# Reshaping a minibinder against coiled-coil domain-containing protein 146-like

The starting design is a 70-residue minibinder that lays its first helix along a largely helical surface of its target, coiled-coil domain-containing protein 146-like from Amniota.

Target sequence: LEINLTRKEEKLLEKEFIYEQVSRMMEKISVKAENGKEETLILAKKMNTLQEKIKSTTQKIMALIAELSMQQAFAIKLQQEMRDKEQTILCIVSRLEKGLPPPREIEQDWLRVLRDEKMHAIASEAKAK

Starting design: RRRRRGGSAIMYEIIIALLKQILRLLKALARIERRRRRIFGDDDDDDERIEAAIARVRRKIRRFERALAA

A model of the two together, with the target as the first chain:
Amino acid sequence: LEINLTRKEEKLLEKEFIYEQVSRMMEKISVKAENGKEETLILAKKMNTLQEKIKSTTQKIMALIAELSMQQAFAIKLQQEMRDKEQTILCIVSRLEKGLPPPREIEQDWLRVLRDEKMHAIASEAKAK
Amino acid sequence: RRRRRGGSAIMYEIIIALLKQILRLLKALARIERRRRRIFGDDDDDDERIEAAIARVRRKIRRFERALAA
Repeated sequence: LEINLTRKEEKLLEKEFIYEQVSRMMEKISVKAENGKEETLILAKKMNTLQEKIKSTTQKIMALIAELSMQQAFAIKLQQEMRDKEQTILCIVSRLEKGLPPPREIEQDWLRVLRDEKMHAIASEAKAK
Repeated sequence: RRRRRGGSAIMYEIIIALLKQILRLLKALARIERRRRRIFGDDDDDDERIEAAIARVRRKIRRFERALAA
């Protein structure tokens, strides 16, 4: 997930660079537009249209970057929660293999997990009806 | 086994509960990845890895459920 997110960020940055180059080219065209009558007016309209497209595309890119950042943060949080639960499972399995009871200090936390799952199952059955 | 009393049966039930919680987190992760793919249009590798993880967790749940029933 992190590797794929980095590749997408690199592609987005590459598109931003391309749009910046187009904007500079448009500026050069505008400077080279002379006080020719009809040609100057046509070029000014094309420049304005391209400037509007650059602005719109830039806003879309910024919105996508923001959304990607939020999705990355949420995915990292979910992965951390999963790692914590996997560590708890490993601890329980180790105690089972040794025939040992739950450690007294964390037994209540482990029992709470069981209660939470039972409550989730009851809530899920109620919504399905 | 027929009867698992005390800590062993409860510990198996806790493991199963934790695995079900992980399964729900993986499904949430899959929804995030599908949304990203719709927006950006690539990255099937992450979908395959998440689906494989879901399958592994489901198999672990079945294994511990069978152990609890034995």

Binder M11, Y12, I14 and I15 meet a hydrophobic patch around target I92, L96 and W110. Midway along, binder I22, L25 and L26 gather at target M82, while binder Q21 and R24 make polar links to target K85 and E117. The far end of the helix reaches target E67, L68 and Q71.

All structures and outcomes here are computed by a structural model, so they are likely but unverified predictions.

## F40L

Binder F40 rests against target L68. What happens when leucine takes its place?

The replacement is predicted to be tolerated. Leucine reaches the same residue, suggesting that the aromatic ring is dispensable. The starting design remains the current lead.

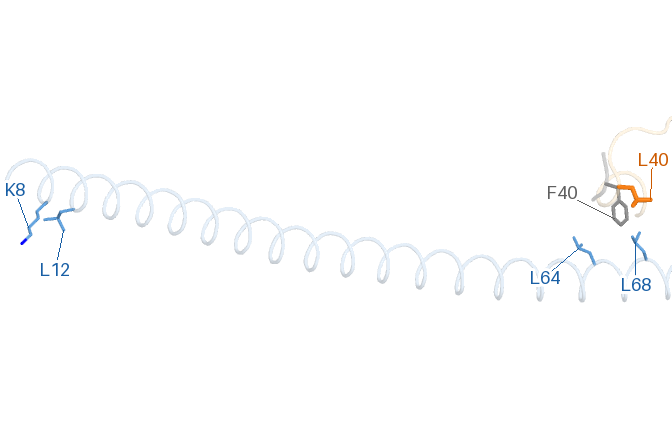
F40L near target L64 and L68, with the old side chain gray, the new one orange and target residues blue. Only one of the repeated predictions is pictured each time, with dashes for its possible hydrogen bonds; the text follows the consensus of the predictions, so the two can differ.

## I22L+L25Y+L29M

Binder I22 and L25 both touch target M82 and K85, and binder L29 meets target A75. How does changing all three fare?

This variant is predicted to be severely damaging and is dropped. It has no reliable modelled placement, so contacts cannot explain the result. Crowding at the middle of the interface is possible, but no single replacement can be blamed.

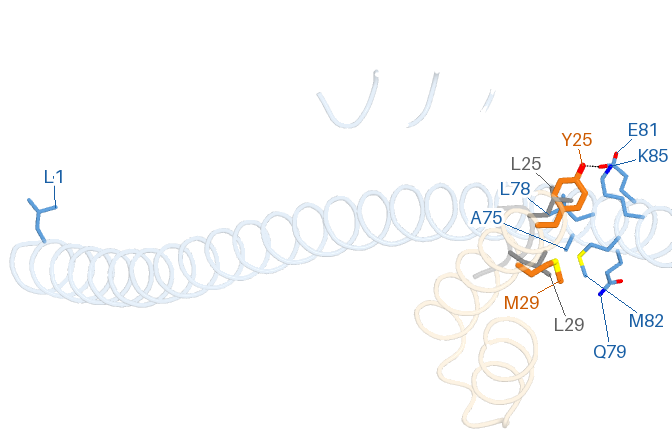
L25Y and L29M with target A75, L78, M82 and K85.

## L26Y

Binder L26 leans on target M82. What does a larger, aromatic side chain do here?

Tyrosine is predicted to be tolerated, and the current lead stands. It keeps the same partner, while binder I14 gains target V113. The ring finds nothing new, which may be why it adds little.

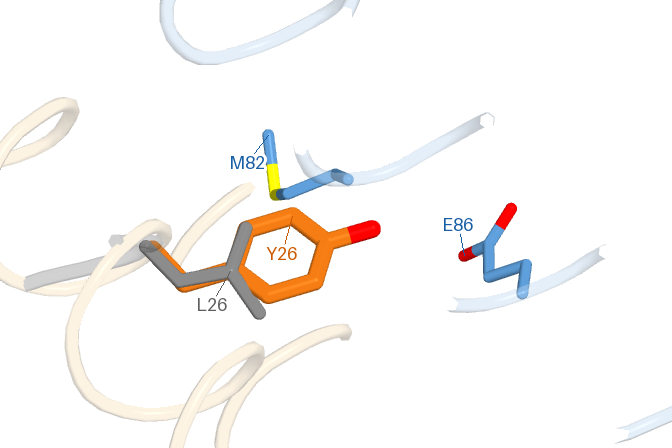
L26Y beside target M82 and E86.

## F40E

What if binder F40, which lies against target L68, becomes a charged glutamate?

The prediction is that it is tolerated, without displacing the current lead. Glutamate still touches target L68, probably through its methylene groups, though binder E13 loses target L114. As with leucine, a modest carbon surface seems to suffice.

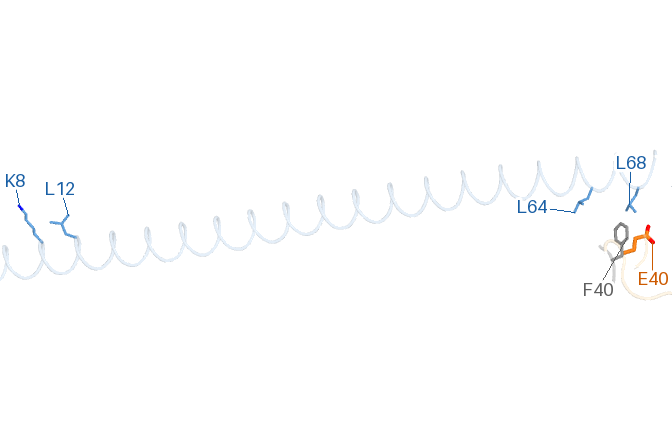
F40E near target L64 and L68.

## S8K+E13Y+L29M

Binder S8 grazes target L96, while binder E13 and L29 contact target L114 and A75, respectively. What follows from replacing them together?

The combination is predicted to be damaging and is set aside. The lysine lies against target L96 and the methionine shifts to target L78 and Q79, but the tyrosine finds no stable partner. Although binder A17 gains target W110, binder R24 loses its salt bridge to target E117 and its packing against H120. Those losses may outweigh the gains; which replacement causes them is unclear.

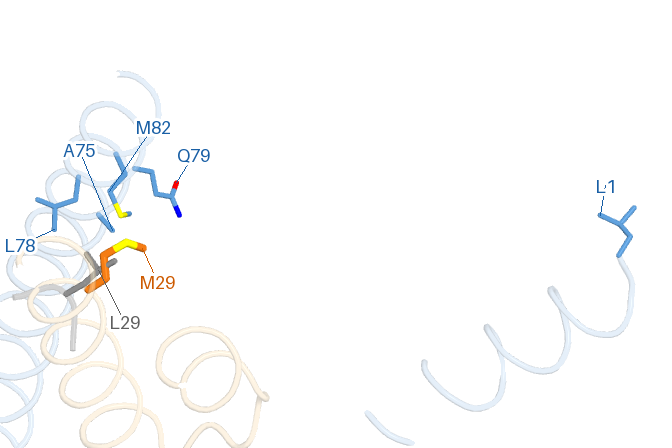
L29M among target A75, L78, Q79 and M82.

## I10W+E13I+L25M

Binder I10 skims target L111, binder E13 meets target L114, and binder L25 sits among target E81, M82 and K85. How does a more hydrophobic set compare?

It is predicted to be tolerated, leaving the current lead in place. Tryptophan reaches target W110 and L114, and methionine adds target L78, but isoleucine only brushes target L114. The contacts do not explain why the wider coverage brings no benefit.

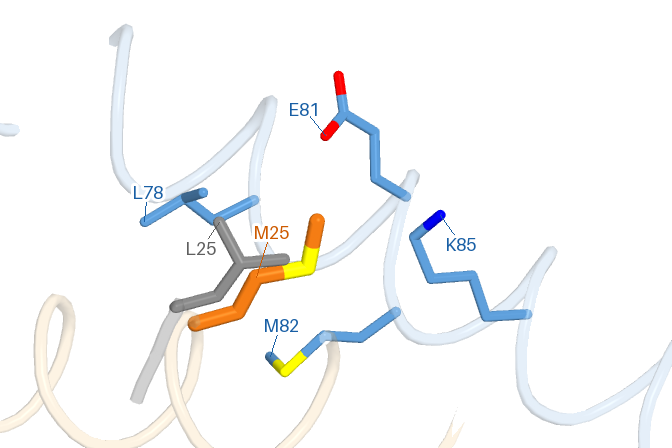
L25M with target L78, E81, M82 and K85.

## A28I+R36K+D46E

Binder A28 lightly touches target L78, binder R36 grazes target L68 and Q71, and binder D46, on the second helix, has no lasting partner. Does changing them matter?

Together they are predicted to be tolerated, and none is kept. Isoleucine settles against target L78, while lysine stays marginal and glutamate stays unengaged. Elsewhere, binder I10 gains target W110 and binder E13 loses target L114, so small shifts may cancel.

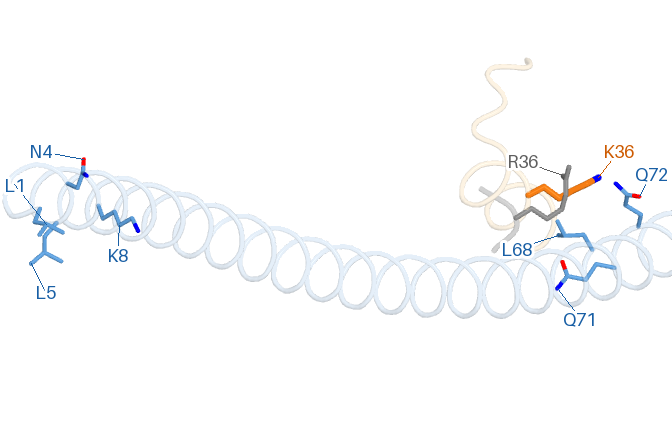
R36K near target L68, Q71 and Q72.

## I32Q

Binder I32 lies against target Q71 and F74. What comes of making it polar?

Glutamine is predicted to be advantageous, and this variant becomes the current lead. It retains both contacts and adds a hydrogen bond to the backbone of target Q71. That bond is the likely source of the gain: glutamine offers a carbon stem for packing and an amide that isoleucine lacks.

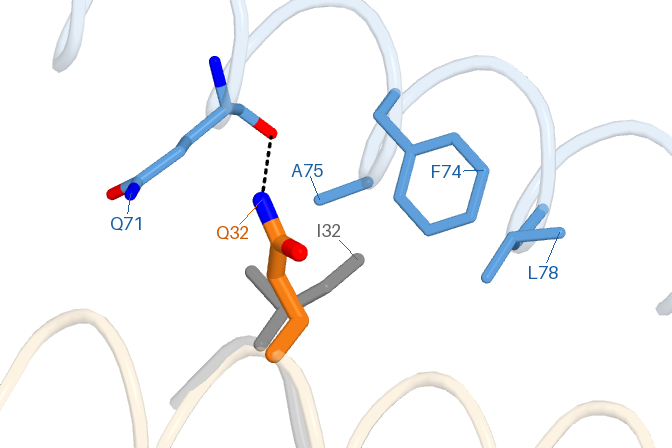
I32Q with target Q71, F74, A75 and L78.

## G7D+L25S+R35W

Binder G7 has no regular partner, binder L25 touches target E81, M82 and K85, and binder R35 forms a salt bridge with target E67. How do these replacements fare alongside I32Q?

The set is predicted to be advantageous, and all three join I32Q in the current lead. Tryptophan spreads across target L64, E67, L68 and Q71, serine meets target L78 and M82, and aspartate touches target P102. Binder R1 also engages target P101 and the backbone of P102, though it nears the like-charged target R104. A few contacts lapse, including that of binder Q32 with target F74.

The broad indole ring plausibly repays the lost salt bridge, and aspartate often stabilizes the start of a helix. The individual contributions, however, cannot be separated.

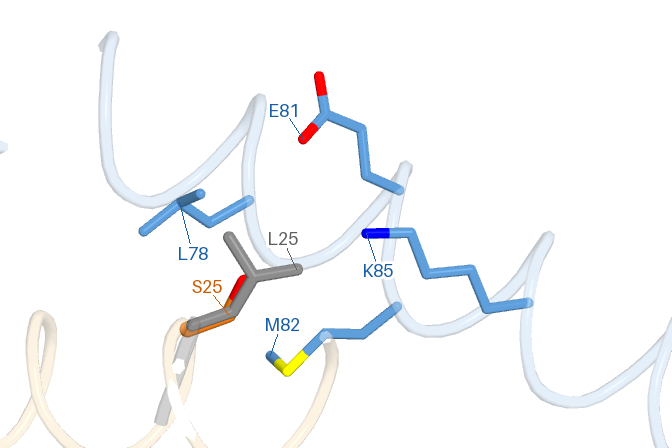
L25S with target L78, E81, M82 and K85.

## R3A

In the binder's opening loop, R3 hydrogen-bonds to the backbone of target L96 and lies along target G99, L100 and P101. What does trimming it do?

Alanine is predicted to be tolerated but is not adopted. It still meets target L100 and P101, and its backbone bonds to that of target G99. This may offset the loss of the arginine's bond and of that between binder R1 and target P102.

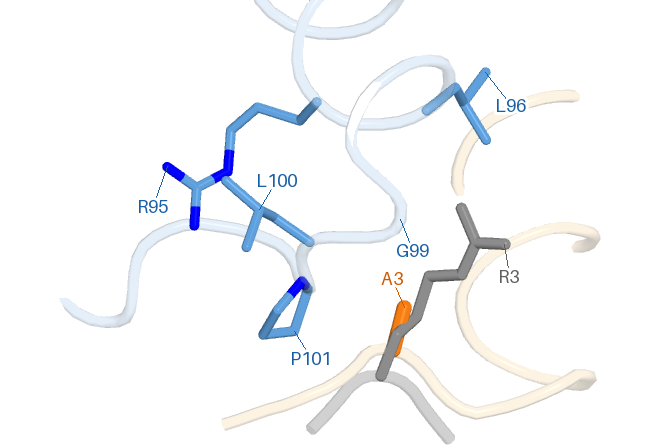
R3A beside target L96, G99, L100 and P101.

## F64W

From the second helix, binder F64 reaches target V93. How does a bigger ring perform?

The predicted effect is neutral, so the current lead is unchanged. Tryptophan adds target L96, but binder R1 loses its bond to target P102 and binder R3 leaves target P101. A gain on the helix may be balanced by losses in the loop.

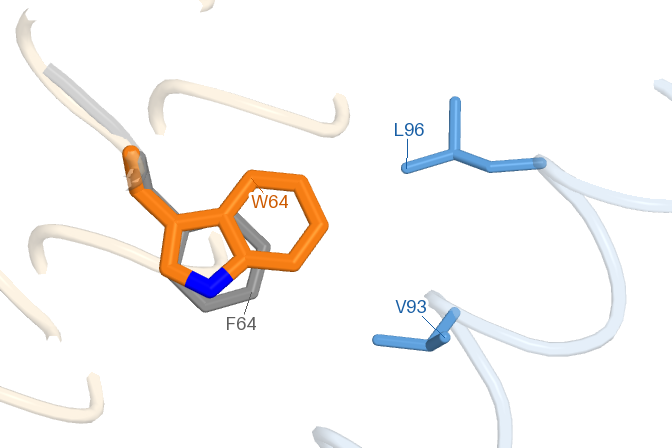
F64W with target V93 and L96.

## I10L+Y12F+I14V

Binder I10 brushes target L111, binder Y12 rests on target L96, and binder I14 contacts target I92, W110 and L114. What is the effect of three conservative replacements?

They are predicted to be tolerated and are not carried forward. Phenylalanine and valine preserve their predecessors' contacts, while leucine stays peripheral. The patch appears to accept small changes in hydrophobic shape.

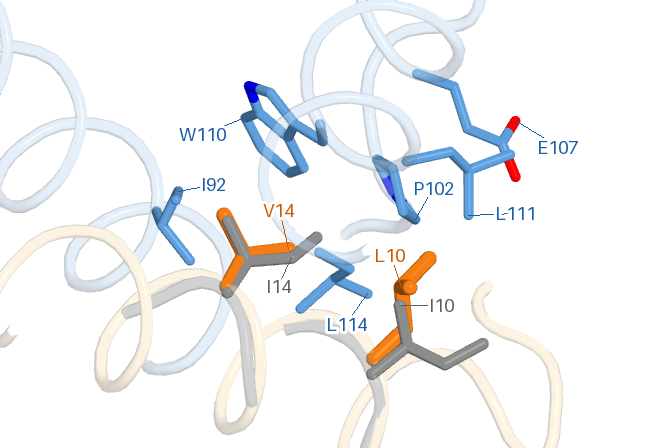
I14V and I10L near target I92, W110, L111 and L114.

## M11E+E13Y+S25Y

Binder M11 nestles among target I92, L96 and P102, binder E13 touches target L114, and binder S25 meets target L78 and M82. How does this variant compare with the current lead?

It is predicted to be damaging and is discarded. Glutamate loses target P102, and binder R1 lets go of target P101 and P102. Binder Y13 scarcely reaches target L114, although binder Y25 makes broad contact and hydrogen-bonds to target E81.

A charge in the hydrophobic patch is a plausible cost. Yet each tyrosine also appears in an earlier damaging variant, so the cause remains open.

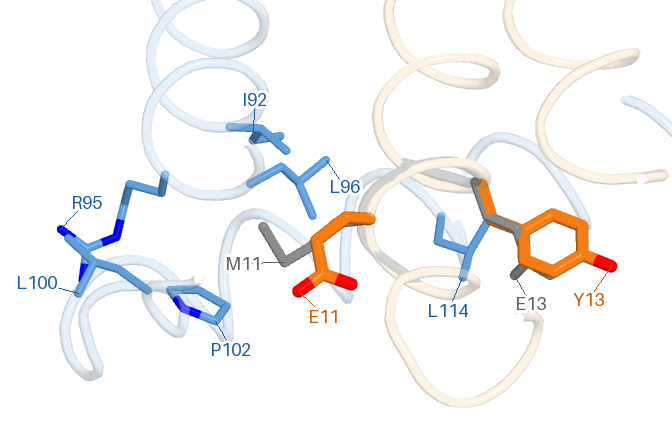
M11E and E13Y with target I92, L96, P102 and L114.

## R3A+Y12F+A28I

Binder R3 follows the target loop from G99 to P101, binder Y12 contacts target L96, and binder A28 just reaches target L78. What happens when these familiar replacements are combined?

The variant is predicted to be tolerated, and the current lead holds. Alanine bonds through its backbone to target G99, phenylalanine keeps target L96, and isoleucine meets target F74 and L78. Binder F64 loses target V93, perhaps offsetting the added packing.

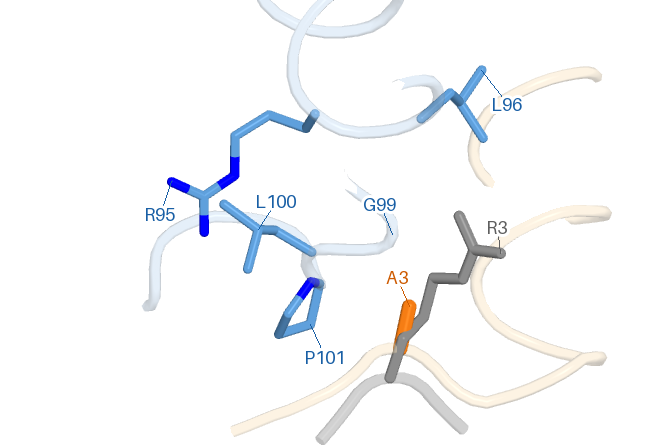
R3A near target L96, G99, L100 and P101.

## R3A+E13K+I14V

Binder R3 lies along the target loop, while binder E13 and I14 share target L114, the latter also touching target I92 and W110. What do two shorter side chains and a charge reversal bring?

In the prediction they are tolerated, with no change of lead. Alanine touches target L100 and bonds to the backbone of target G99, while lysine and valine keep the existing partners. That continuity probably explains the even result.

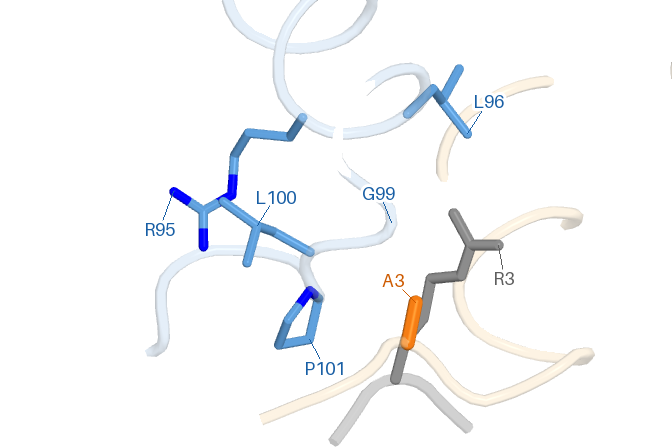
R3A with target R95, L96, G99, L100 and P101.

## R4A+E13S+R36Q

Binder R4 has no persistent contact, binder E13 meets target L114, and binder R36 now rests on target L68. How does removing these charges play out?

The change is predicted to be tolerated but is not retained. Serine and glutamine keep those partners, and glutamine adds a hydrogen bond to target Q71. Binder R1 disengages from target P101 and P102, which may cancel any benefit.

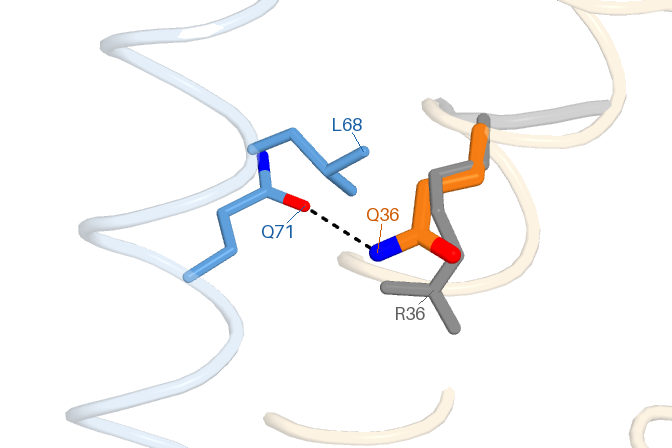
R36Q beside target L68 and Q71.

## E13K

Binder E13 lies against target L114. What does reversing its charge do in isolation?

Lysine is predicted to be tolerated, and the current lead stays. Contact with target L114 persists, though binder R3 loses its bond to target L96. The sign of the charge seems unimportant here, as suits a nonpolar partner.

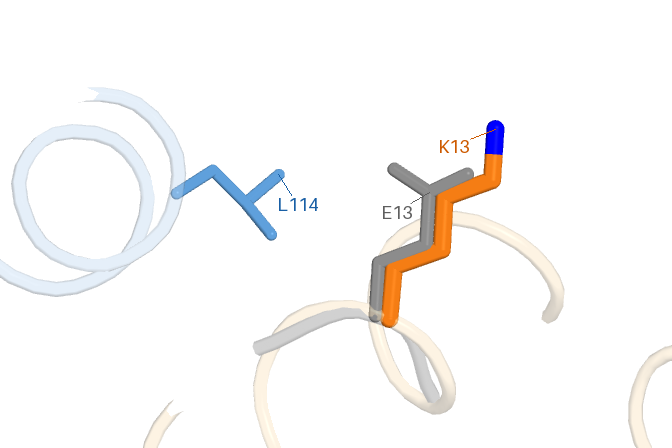
E13K beside target L114.

## The design with G7D+L25S+I32Q+R35W

The best design overall carries these four replacements, which together are predicted to be strongly advantageous over the start. Its interface is modelled with confidence.

Final design: RRRRRGDSAIMYEIIIALLKQILRSLKALARQERWRRRIFGDDDDDDERIEAAIARVRRKIRRFERALAA

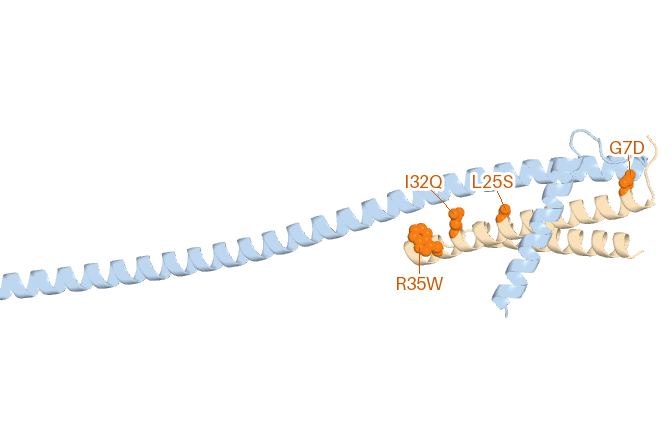
The whole final complex, with the target pale blue, the binder pale orange and side chains that differ from the start as orange spheres.

## What this target wants from a binder

The predictions favor a long helix with a mostly hydrophobic face. Binder M11, I14, I15 and L18 cover the region around target I89, I92 and W110, and binder I22, L26 and L29 continue past target M82 to A75. Alongside, binder Q21 hydrogen-bonds to target K85 and binder R24 pairs with target E117, although neither position is varied.

At binder position 32, the predictions favor glutamine, able both to pack and to hydrogen-bond near target Q71; it is the only gain traced to a single replacement. They also favor, as a group, an acidic D7, a small S25 and a broad aromatic W35 on the binder. Binder positions 3, 26, 40 and 64 accept other side chains without benefit, and position 13 accepts either charge.

The predictions argue against the combinations containing glutamate at binder position 11, tyrosine at 13 or 25, or methionine at 29, especially I22L+L25Y+L29M, though none of these replacements is tested alone.